# Shaping a minibinder for a MIP18 family-like protein

The target, a MIP18 family-like domain-containing protein from Hippea: MITKDVILDKLKEIYEPCAPIIDIVRMGMIEDIEIEDNNVKVFLILTTPNCPAKFKMIKTVEGKLREMDGIGNVEVIVLDKKWSPDKLSEEDKRRLGFI

The starting binder, a 92-residue minibinder: NDFEELIEEFVKLTGPEEKYIVDKYYKKERKLERKYEKALKEIREIYGGDENNPEYLEALEYERQMYESRKEFIILFFKSIMEKRIKEKRSN

Predicted starting complex, target first:
């Protein structure tokens, strides 16, 4: 069964290119996930939109999800929305050495 | 620049108790710069410093863009922290 939780668990394998010790889920980069008949849309917010590694990360997201049994179409939609450090937990901010 | 101006305002408003935040920023920025310098040295060694080689130039530009992005990421965090502390001081 393809659920939001299963998709999120898969996405936890992918790391932020500028802070490669925190996965993109803990970074708060996953704004929303829509599932219709095993077709999946992932709505993504980029931390630094001009980062040259972003396209590789997007392709990695697509590839990870397409490996899933029973998956249909996979679409990654990058939102024009600013990422905020407030999306990180206090623990993760401490790990990064910010607090 | 705008972030340097924010650091100056932060130091003026928060005093010595909060100086460690500025020290953390400069420590992280310096560490990032050193990693960048090391990456540039390694790229130069791989390509023999051949400024006529487009692969060498592409590697240098990619690394420069990664450095700027990582620096922007660090600034986002420290800017957020400093702005919150300034706001707290103005509210008291």
């Amino acid at each position: 069964m393809i659920t939001k939780d299963v998709i999120l668990d898969k996405l936890k394998e992918i790391y932020e290119p500028c802070a490669p010790i925190i996965d993109i889920v803990r970074m708060g980069m996953i704004e929303d996930i829509e599932i219709e008949d095993n077709n999946v849309k992932v709505f993504l917010i980029l931390t630094t939109p001009n980062c040259p590694a972003k396209f590789k990360m997007i392709k990695t997201v697509e590839g990870k999800l397409r490996e899933m049994d029973g998956i249909g179409n996979v679409e990654v939609i990058v939102l024009d929305k600013k990422w905020s450090p407030d999306k990180l937990s206090e623990e993760d901010k401490r790990r990064l050495g910010f607090i | 620049n705008d972030f340097e101006e924010l650091i100056e305002e932060f130091v003026k408003l928060t005093g010595p108790e909060e100086k460690y935040i500025v020290d953390k920023y400069y420590k992280k920025e310096r560490k990032l710069e050193r990693k960048y310098e090391k990456a540039l040295k390694e790229i130069r060694e791989i390509y023999g410093g051949d400024e006529n080689n487009p692969e060498y130039l592409e590697a240098l530009e990619y690394e420069r863009q990664m450095y700027e992005s990582r620096k922007e990421f660090i600034i986002l965090f420290f800017k957020s922290i400093m702005e919150k502390r300034i706001k707290e001081k103005r509210s008291n």

The site is mostly loops, with target C18, A19, T47, T48, C51 and P52 on one side and W83, P85, L88 and F98 on the other. The binder lays helix 3 across it, while helix 2 reaches target L96 to I99. Every structure and binding outcome here is a computational prediction, not a measurement.

Each step swaps binder residues in the best design so far and is compared with that design.

## Helix 3 across the target's loops

Q: Step 1 makes Q65Y, M66Q and F78I. Q65 touches target P52, M66 covers C51, P52 and A53, and F78 meets F98. How does this variant bind?

A: It is predicted to bind more weakly, and its placement is uncertain. A polar glutamine may suit the nonpolar patch less well than methionine, though any of the swaps could be responsible.

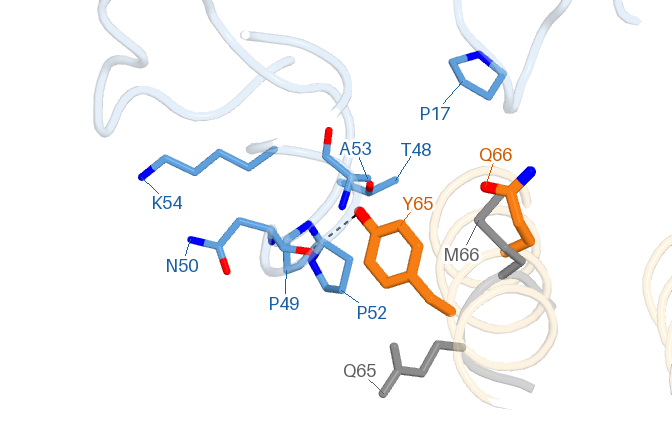
M66Q and Q65Y near target P52 and A53, with old side chains gray, new ones orange and target residues blue. Throughout, dashed lines are the polar contacts of just the one model drawn; the text follows the consensus of the predictions, so the two can differ.

Q: Step 2 makes M66H, F73W and I81V. M66 lies against target C51 to A53, F73 sits among C18, A19, M27, T47 and W83, and I81 grazes F98 and I99. Would this improve our hit?

A: No, it is a large predicted setback, with no reliable binding arrangement. Tryptophan may be too big for the space around F73, and histidine too polar at 66.

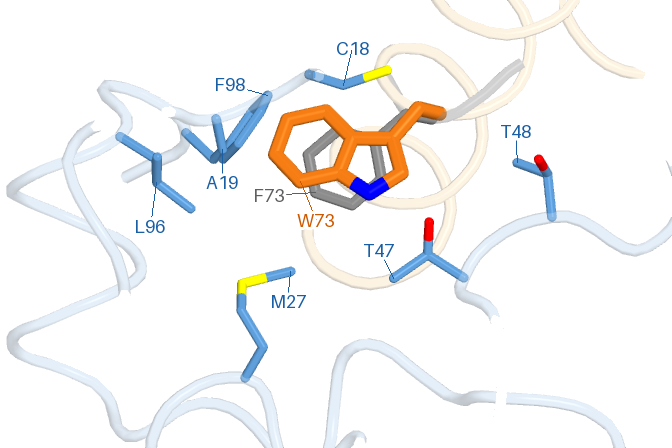
F73W among target C18, A19, M27 and T47.

Q: Step 3 makes S69W, F73S and F78W. S69 touches target C51, F73 nestles between M27, T47 and W83, and F78 meets F98. How would engagement change?

A: Predicted engagement weakens sharply, and the binder's position is unresolved. Serine probably leaves a hollow at 73, while the tryptophans may crowd their neighbors.

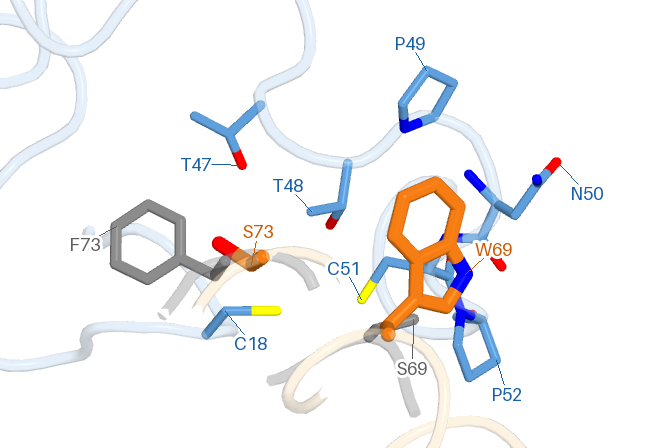
S69W and F73S near target C18, T47 and C51, with the variant laid onto the earlier design's pose.

Q: Step 4 makes Y62D, R70G and F77H. Y62 rests on target P52, R70 on C18, and F77 lies among W83, P85, L88, K93 and F98. Is binding gained or reduced?

A: It is greatly reduced in the prediction, which gives no trustworthy complex. Each swap takes away nonpolar surface, and glycine can also loosen a helix.

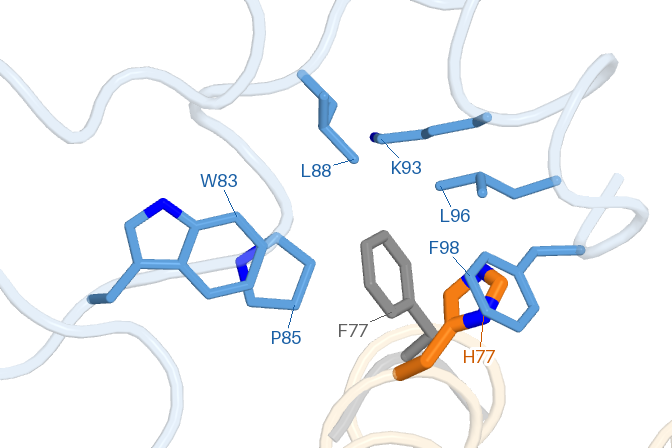
F77H near target W83, L88 and F98, with the variant laid onto the earlier design's pose.

Q: Step 5 makes K24Y, M66D and S80N. K24 hydrogen-bonds to the backbone of target I99, M66 covers C51 to A53, and S80 brushes P85 and D86. Keep or toss?

A: Toss; modelled binding is far worse and the docking is uncertain. One plausible cost is aspartate's charge against a patch with nothing to balance it.

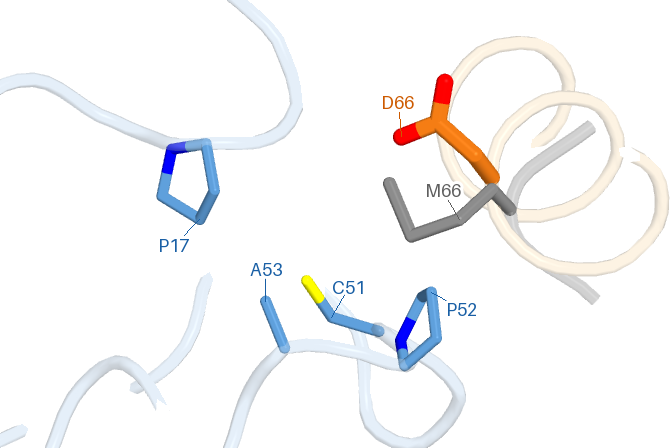
M66D beside target C51, P52 and A53.

Q: Step 6 makes K28S, F73M and S80G. K28 hydrogen-bonds to the backbone of target L96 and touches F98, F73 occupies the hollow by M27, and S80 skims P85 and D86. How does this variant bind?

A: It is expected to bind much more weakly, without a dependable placement. Serine is probably too short to reach target L96, and methionine may not replace a flat ring at 73.

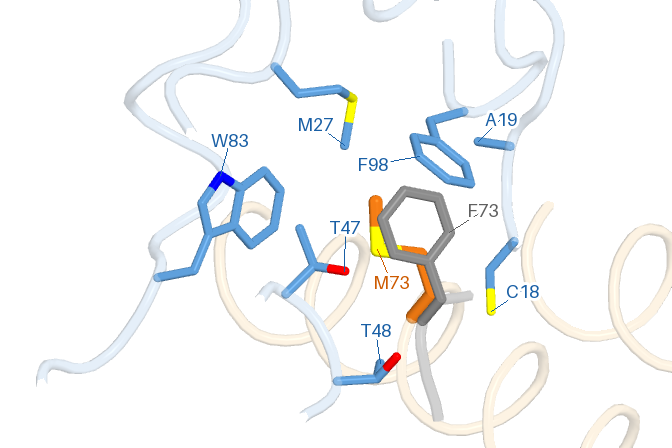
F73M among target C18, M27, T47 and W83.

Q: Step 7 makes Y62W, F73L and L76F. Y62 meets target P52, F73 spans C18 to W83, and L76 lightly touches T47, W83 and P85. Would this improve our hit?

A: No, the predicted setback is large and the complex poorly defined. All the new side chains are hydrophobic, so shape may matter as much as greasiness.

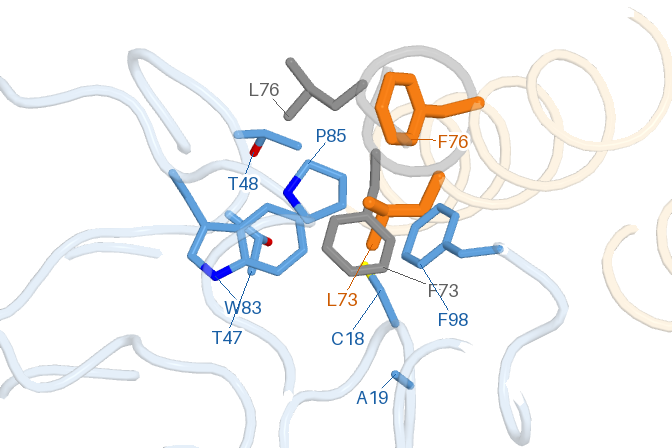
F73L and L76F near target T47, W83 and P85.

## Around target P85 and F98

Q: Step 8 makes F77Y, F78L and K84L. F77 sits in the pocket lined by target W83, L88 and F98, F78 touches F98, and K84 forms a salt bridge with D86. How would engagement change?

A: It weakens in the model. Y77 keeps target P85, K93 and F98 but loses W83 and L88. Neither new leucine holds a contact, and binder F73 leaves target C18. The hydroxyl may fit the pocket poorly, but the lost salt bridge could also matter.

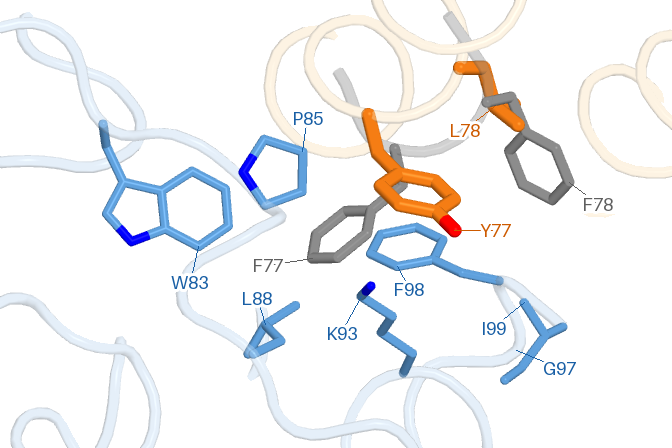
F77Y and F78L near target P85, K93 and F98.

Q: Step 9 makes K28L, E72H and S80V. K28 bonds to the backbone of target L96, E72 lies against T48, and S80 brushes P85 and D86. Is binding gained or reduced?

A: Predicted binding is reduced. L28 touches target G97 and F98 without the hydrogen bond, H72 only grazes T48, and V80 meets P85. Binder F77 loses target W83, and gains elsewhere, including a hydrogen bond from binder R70 to the target P17 backbone, apparently do not compensate.

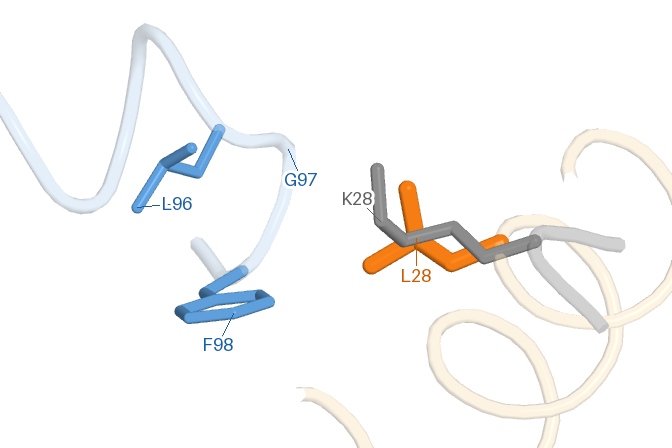
K28L beside target L96, G97 and F98.

Q: Step 10 makes Y62I, S69L and F77W. Y62 touches target P52, S69 touches C51, and F77 fills the pocket by W83 and L88. Keep or toss?

A: Toss; computed binding is far worse, and no convincing arrangement emerges. Tryptophan may overfill the pocket, though it is not tested alone.

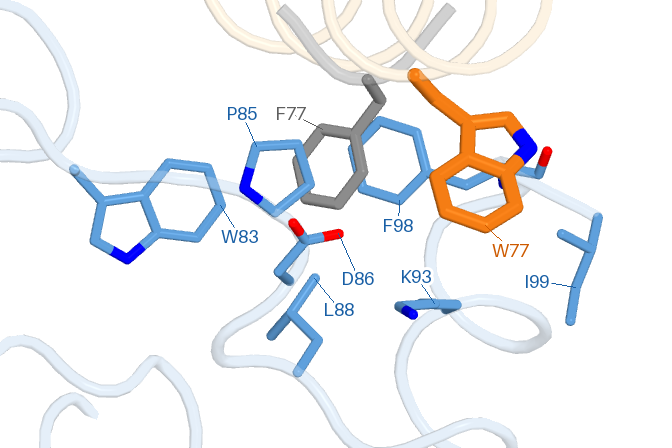
F77W among target W83, P85, L88 and F98.

Q: Step 11 makes K24R, Q65G and R70K. K24 bonds to the backbone of target I99, Q65 touches P52, and R70 touches C18. How does this variant bind?

A: It is predicted to bind more tightly and becomes the best design so far. R24 trades the hydrogen bond for contact with target F98 and I99, G65 nearly lets go of P52, and K70 keeps C18. Arginine's broad tip may cover F98 well, but the contacts do not clearly explain the gain.

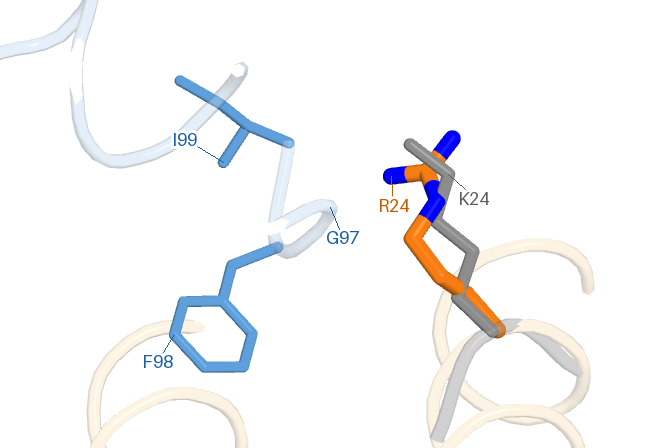
K24R beside target F98 and I99.

Q: Step 12 makes F77M alone. F77 touches target W83, P85, L88, K93 and F98. Would this improve our hit?

A: Yes, it is a predicted improvement, and it is carried forward. M77 keeps the same partners. Binder L76 and S80 now settle against target P85, and I81 against F98, although binder F73 loses target A19 and L96, and I74 loses F98. A flexible, nonpolar chain probably lets this end of the helix seat better than a rigid ring does.

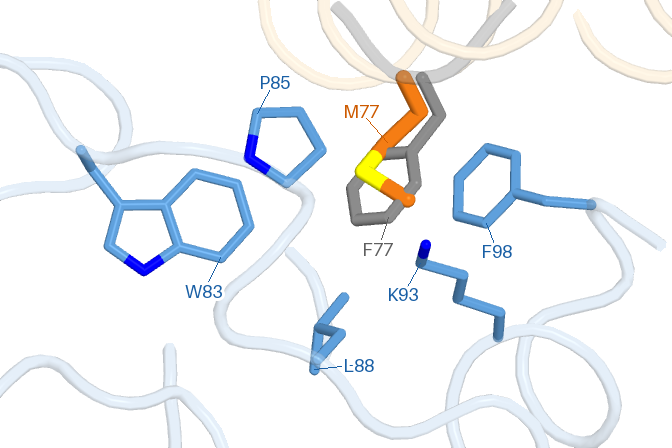
F77M among target W83, P85, L88, K93 and F98.

## The rim and center of the interface

Q: Step 13 makes E72D alone. E72 lies against target T48. How would engagement change?

A: Predicted engagement is about unchanged, so E72 stays. The shorter D72 no longer reaches the target, binder M66 gains target P17, and binder F73 trades target C18 for A19. The T48 contact seems to contribute little.

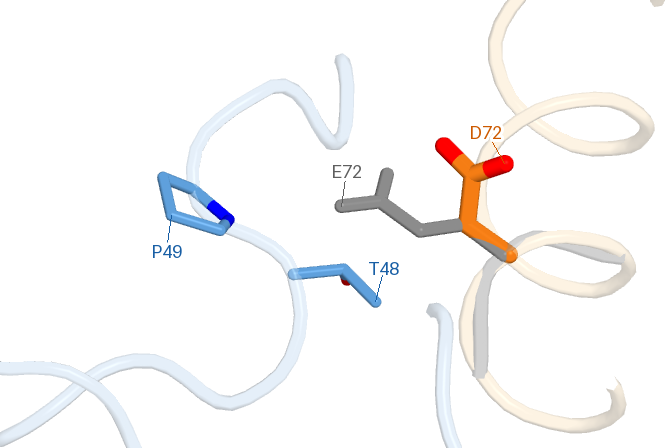
E72D beside target T48 and P49.

Q: Step 14 makes Y62M, G65W and I81F. Y62 rests on target P52, G65 hardly reaches it, and I81 touches F98 and I99. Is binding gained or reduced?

A: It is reduced in the model. W65 takes over target P52 from position 62, and F81 keeps only I99. Binder M66 loses target C51 and A53, and R24 loses I99. The added bulk may push the binder away from existing contacts.

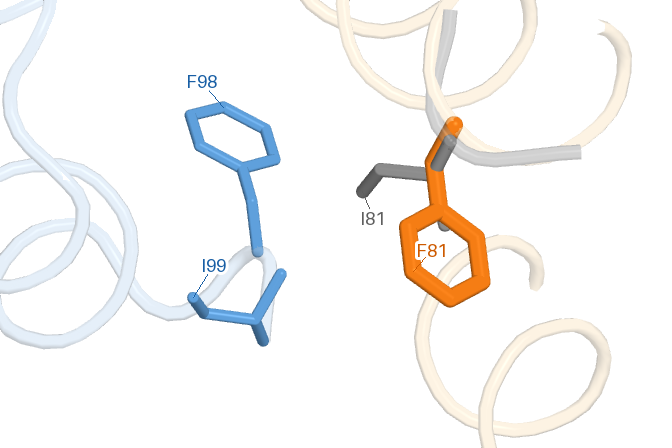
I81F beside target F98 and I99.

Q: Step 15 makes M66A, F73M and S80Q. M66 covers target C51 to A53, F73 touches C18, M27, T47, W83 and F98, and S80 meets P85. Keep or toss?

A: Toss; expected binding is far worse. A66 only skims target C18 and P52, and M73 retains just M27 and T47. Q80 adds a hydrogen bond to target D86, which apparently cannot repay so much lost packing.

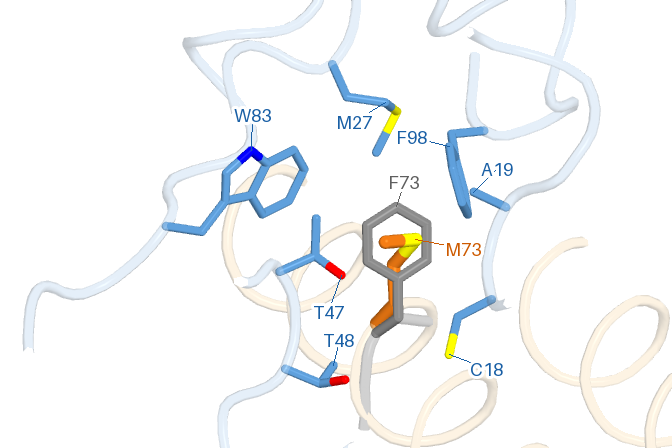
F73M near target M27, T47 and W83.

Q: Step 16 makes K28L, K70R and M77V. K28 bonds to the backbone of target L96 and touches G97 and F98, K70 meets C18, and M77 fills the pocket by W83. How does this variant bind?

A: It is predicted to bind about as well, and the swaps are not adopted. L28 keeps only target F98, and V77 only L88 and F98, while R70 adds a hydrogen bond to the P17 backbone. Gains and losses may cancel.

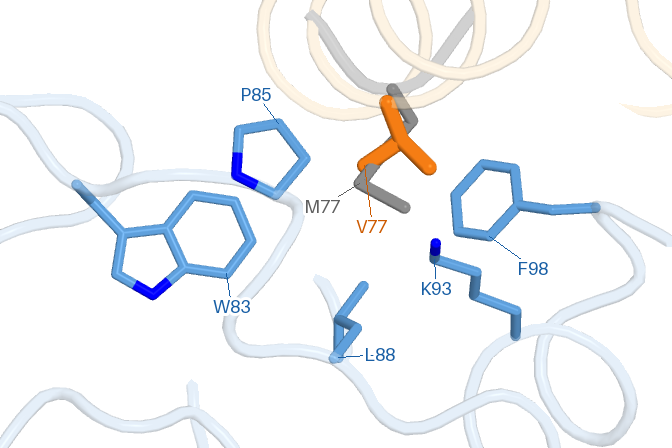
M77V near target L88 and F98.

## Target W83 and the chain's tail

Q: Step 17 makes V22P, L76I and M82F. L76 touches target W83 and P85, while V22 and M82 have no lasting contact with the target. Would this improve our hit?

A: Yes, the prediction improves, and all three swaps are kept. I76 has the same partners, P22 and F82 stay off the target, and binder F73 regains target A19. The contacts explain little; a subtle change in the binder's own shape is possible.

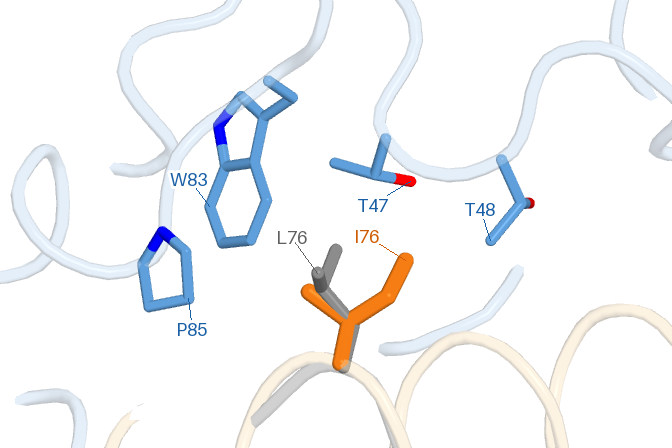
L76I beside target W83 and P85.

Q: Step 18 makes R24F, K28R and Y62V. R24 touches target F98 and I99, K28 bonds to the L96 backbone, and Y62 rests on P52. How would engagement change?

A: It weakens greatly in the prediction. R28 bonds to the backbones of both target L96 and G97, but F24 touches only G97 and V62 falls out of contact. Binder M66 loses target C51 and A53, and S69 loses C51, suggesting that this end of helix 3 lifts away.

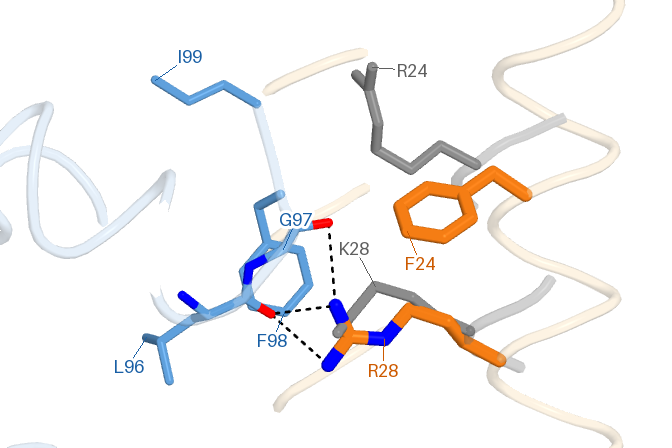
K28R and R24F along target L96 to I99.

Q: Step 19 makes M77S alone. M77 touches target W83, P85, L88, K93 and F98. Is binding gained or reduced?

A: Computed binding is reduced, so M77 stays. S77 reaches only target F98, and binder I76 loses target W83. A small polar side chain probably leaves this largely nonpolar pocket unfilled.

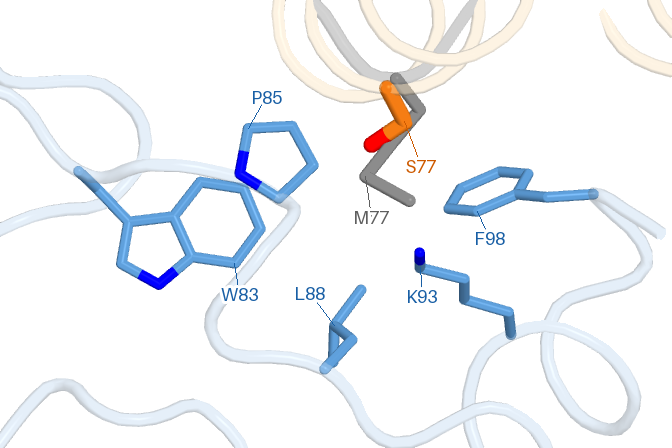
M77S near target W83, L88 and F98.

## What this target wants

The best design overall comes from step 17 and carries V22P, K24R, Q65G, R70K, L76I, F77M and M82F. It is predicted to bind far better than the start, with a confidently modelled interface.

Its sequence: NDFEELIEEFVKLTGPEEKYIPDRYYKKERKLERKYEKALKEIREIYGGDENNPEYLEALEYERGMYESKKEFIIIMFKSIFEKRIKEKRSN

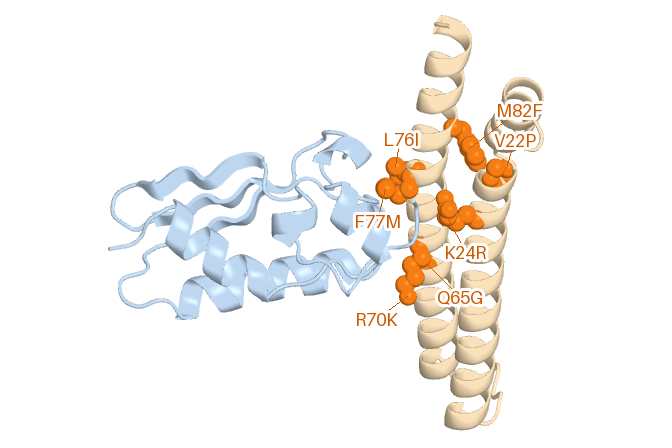
The final complex, with the target pale blue, the binder pale orange and side chains that differ from the start as orange spheres.

The predictions favor a closely fitted, nonpolar face on helix 3. The clearest evidence is at binder position 77, in the pocket of target W83, P85, L88, K93 and F98, where methionine beats both phenylalanine and serine. Valine ties in company with other swaps, while histidine, tyrosine and tryptophan appear only in losing variants.

They also favor keeping binder F73 against target M27, T47 and W83, M66 over C51 to A53, and Y62 on P52. Every variant that replaces one of these fares worse, though always alongside other swaps.

Around this core, the favored design has binder I76 against target W83 and P85, and I74, F78 and I81 around target F98. The long, basic R24 and K28 of helix 2 meet the target's tail. Binder position 72 tolerates either acidic residue.

The predictions argue against shrinking the core side chains or making them polar, against crowding the interface with tryptophan, and against giving up nonpolar packing for an extra hydrogen bond at the rim.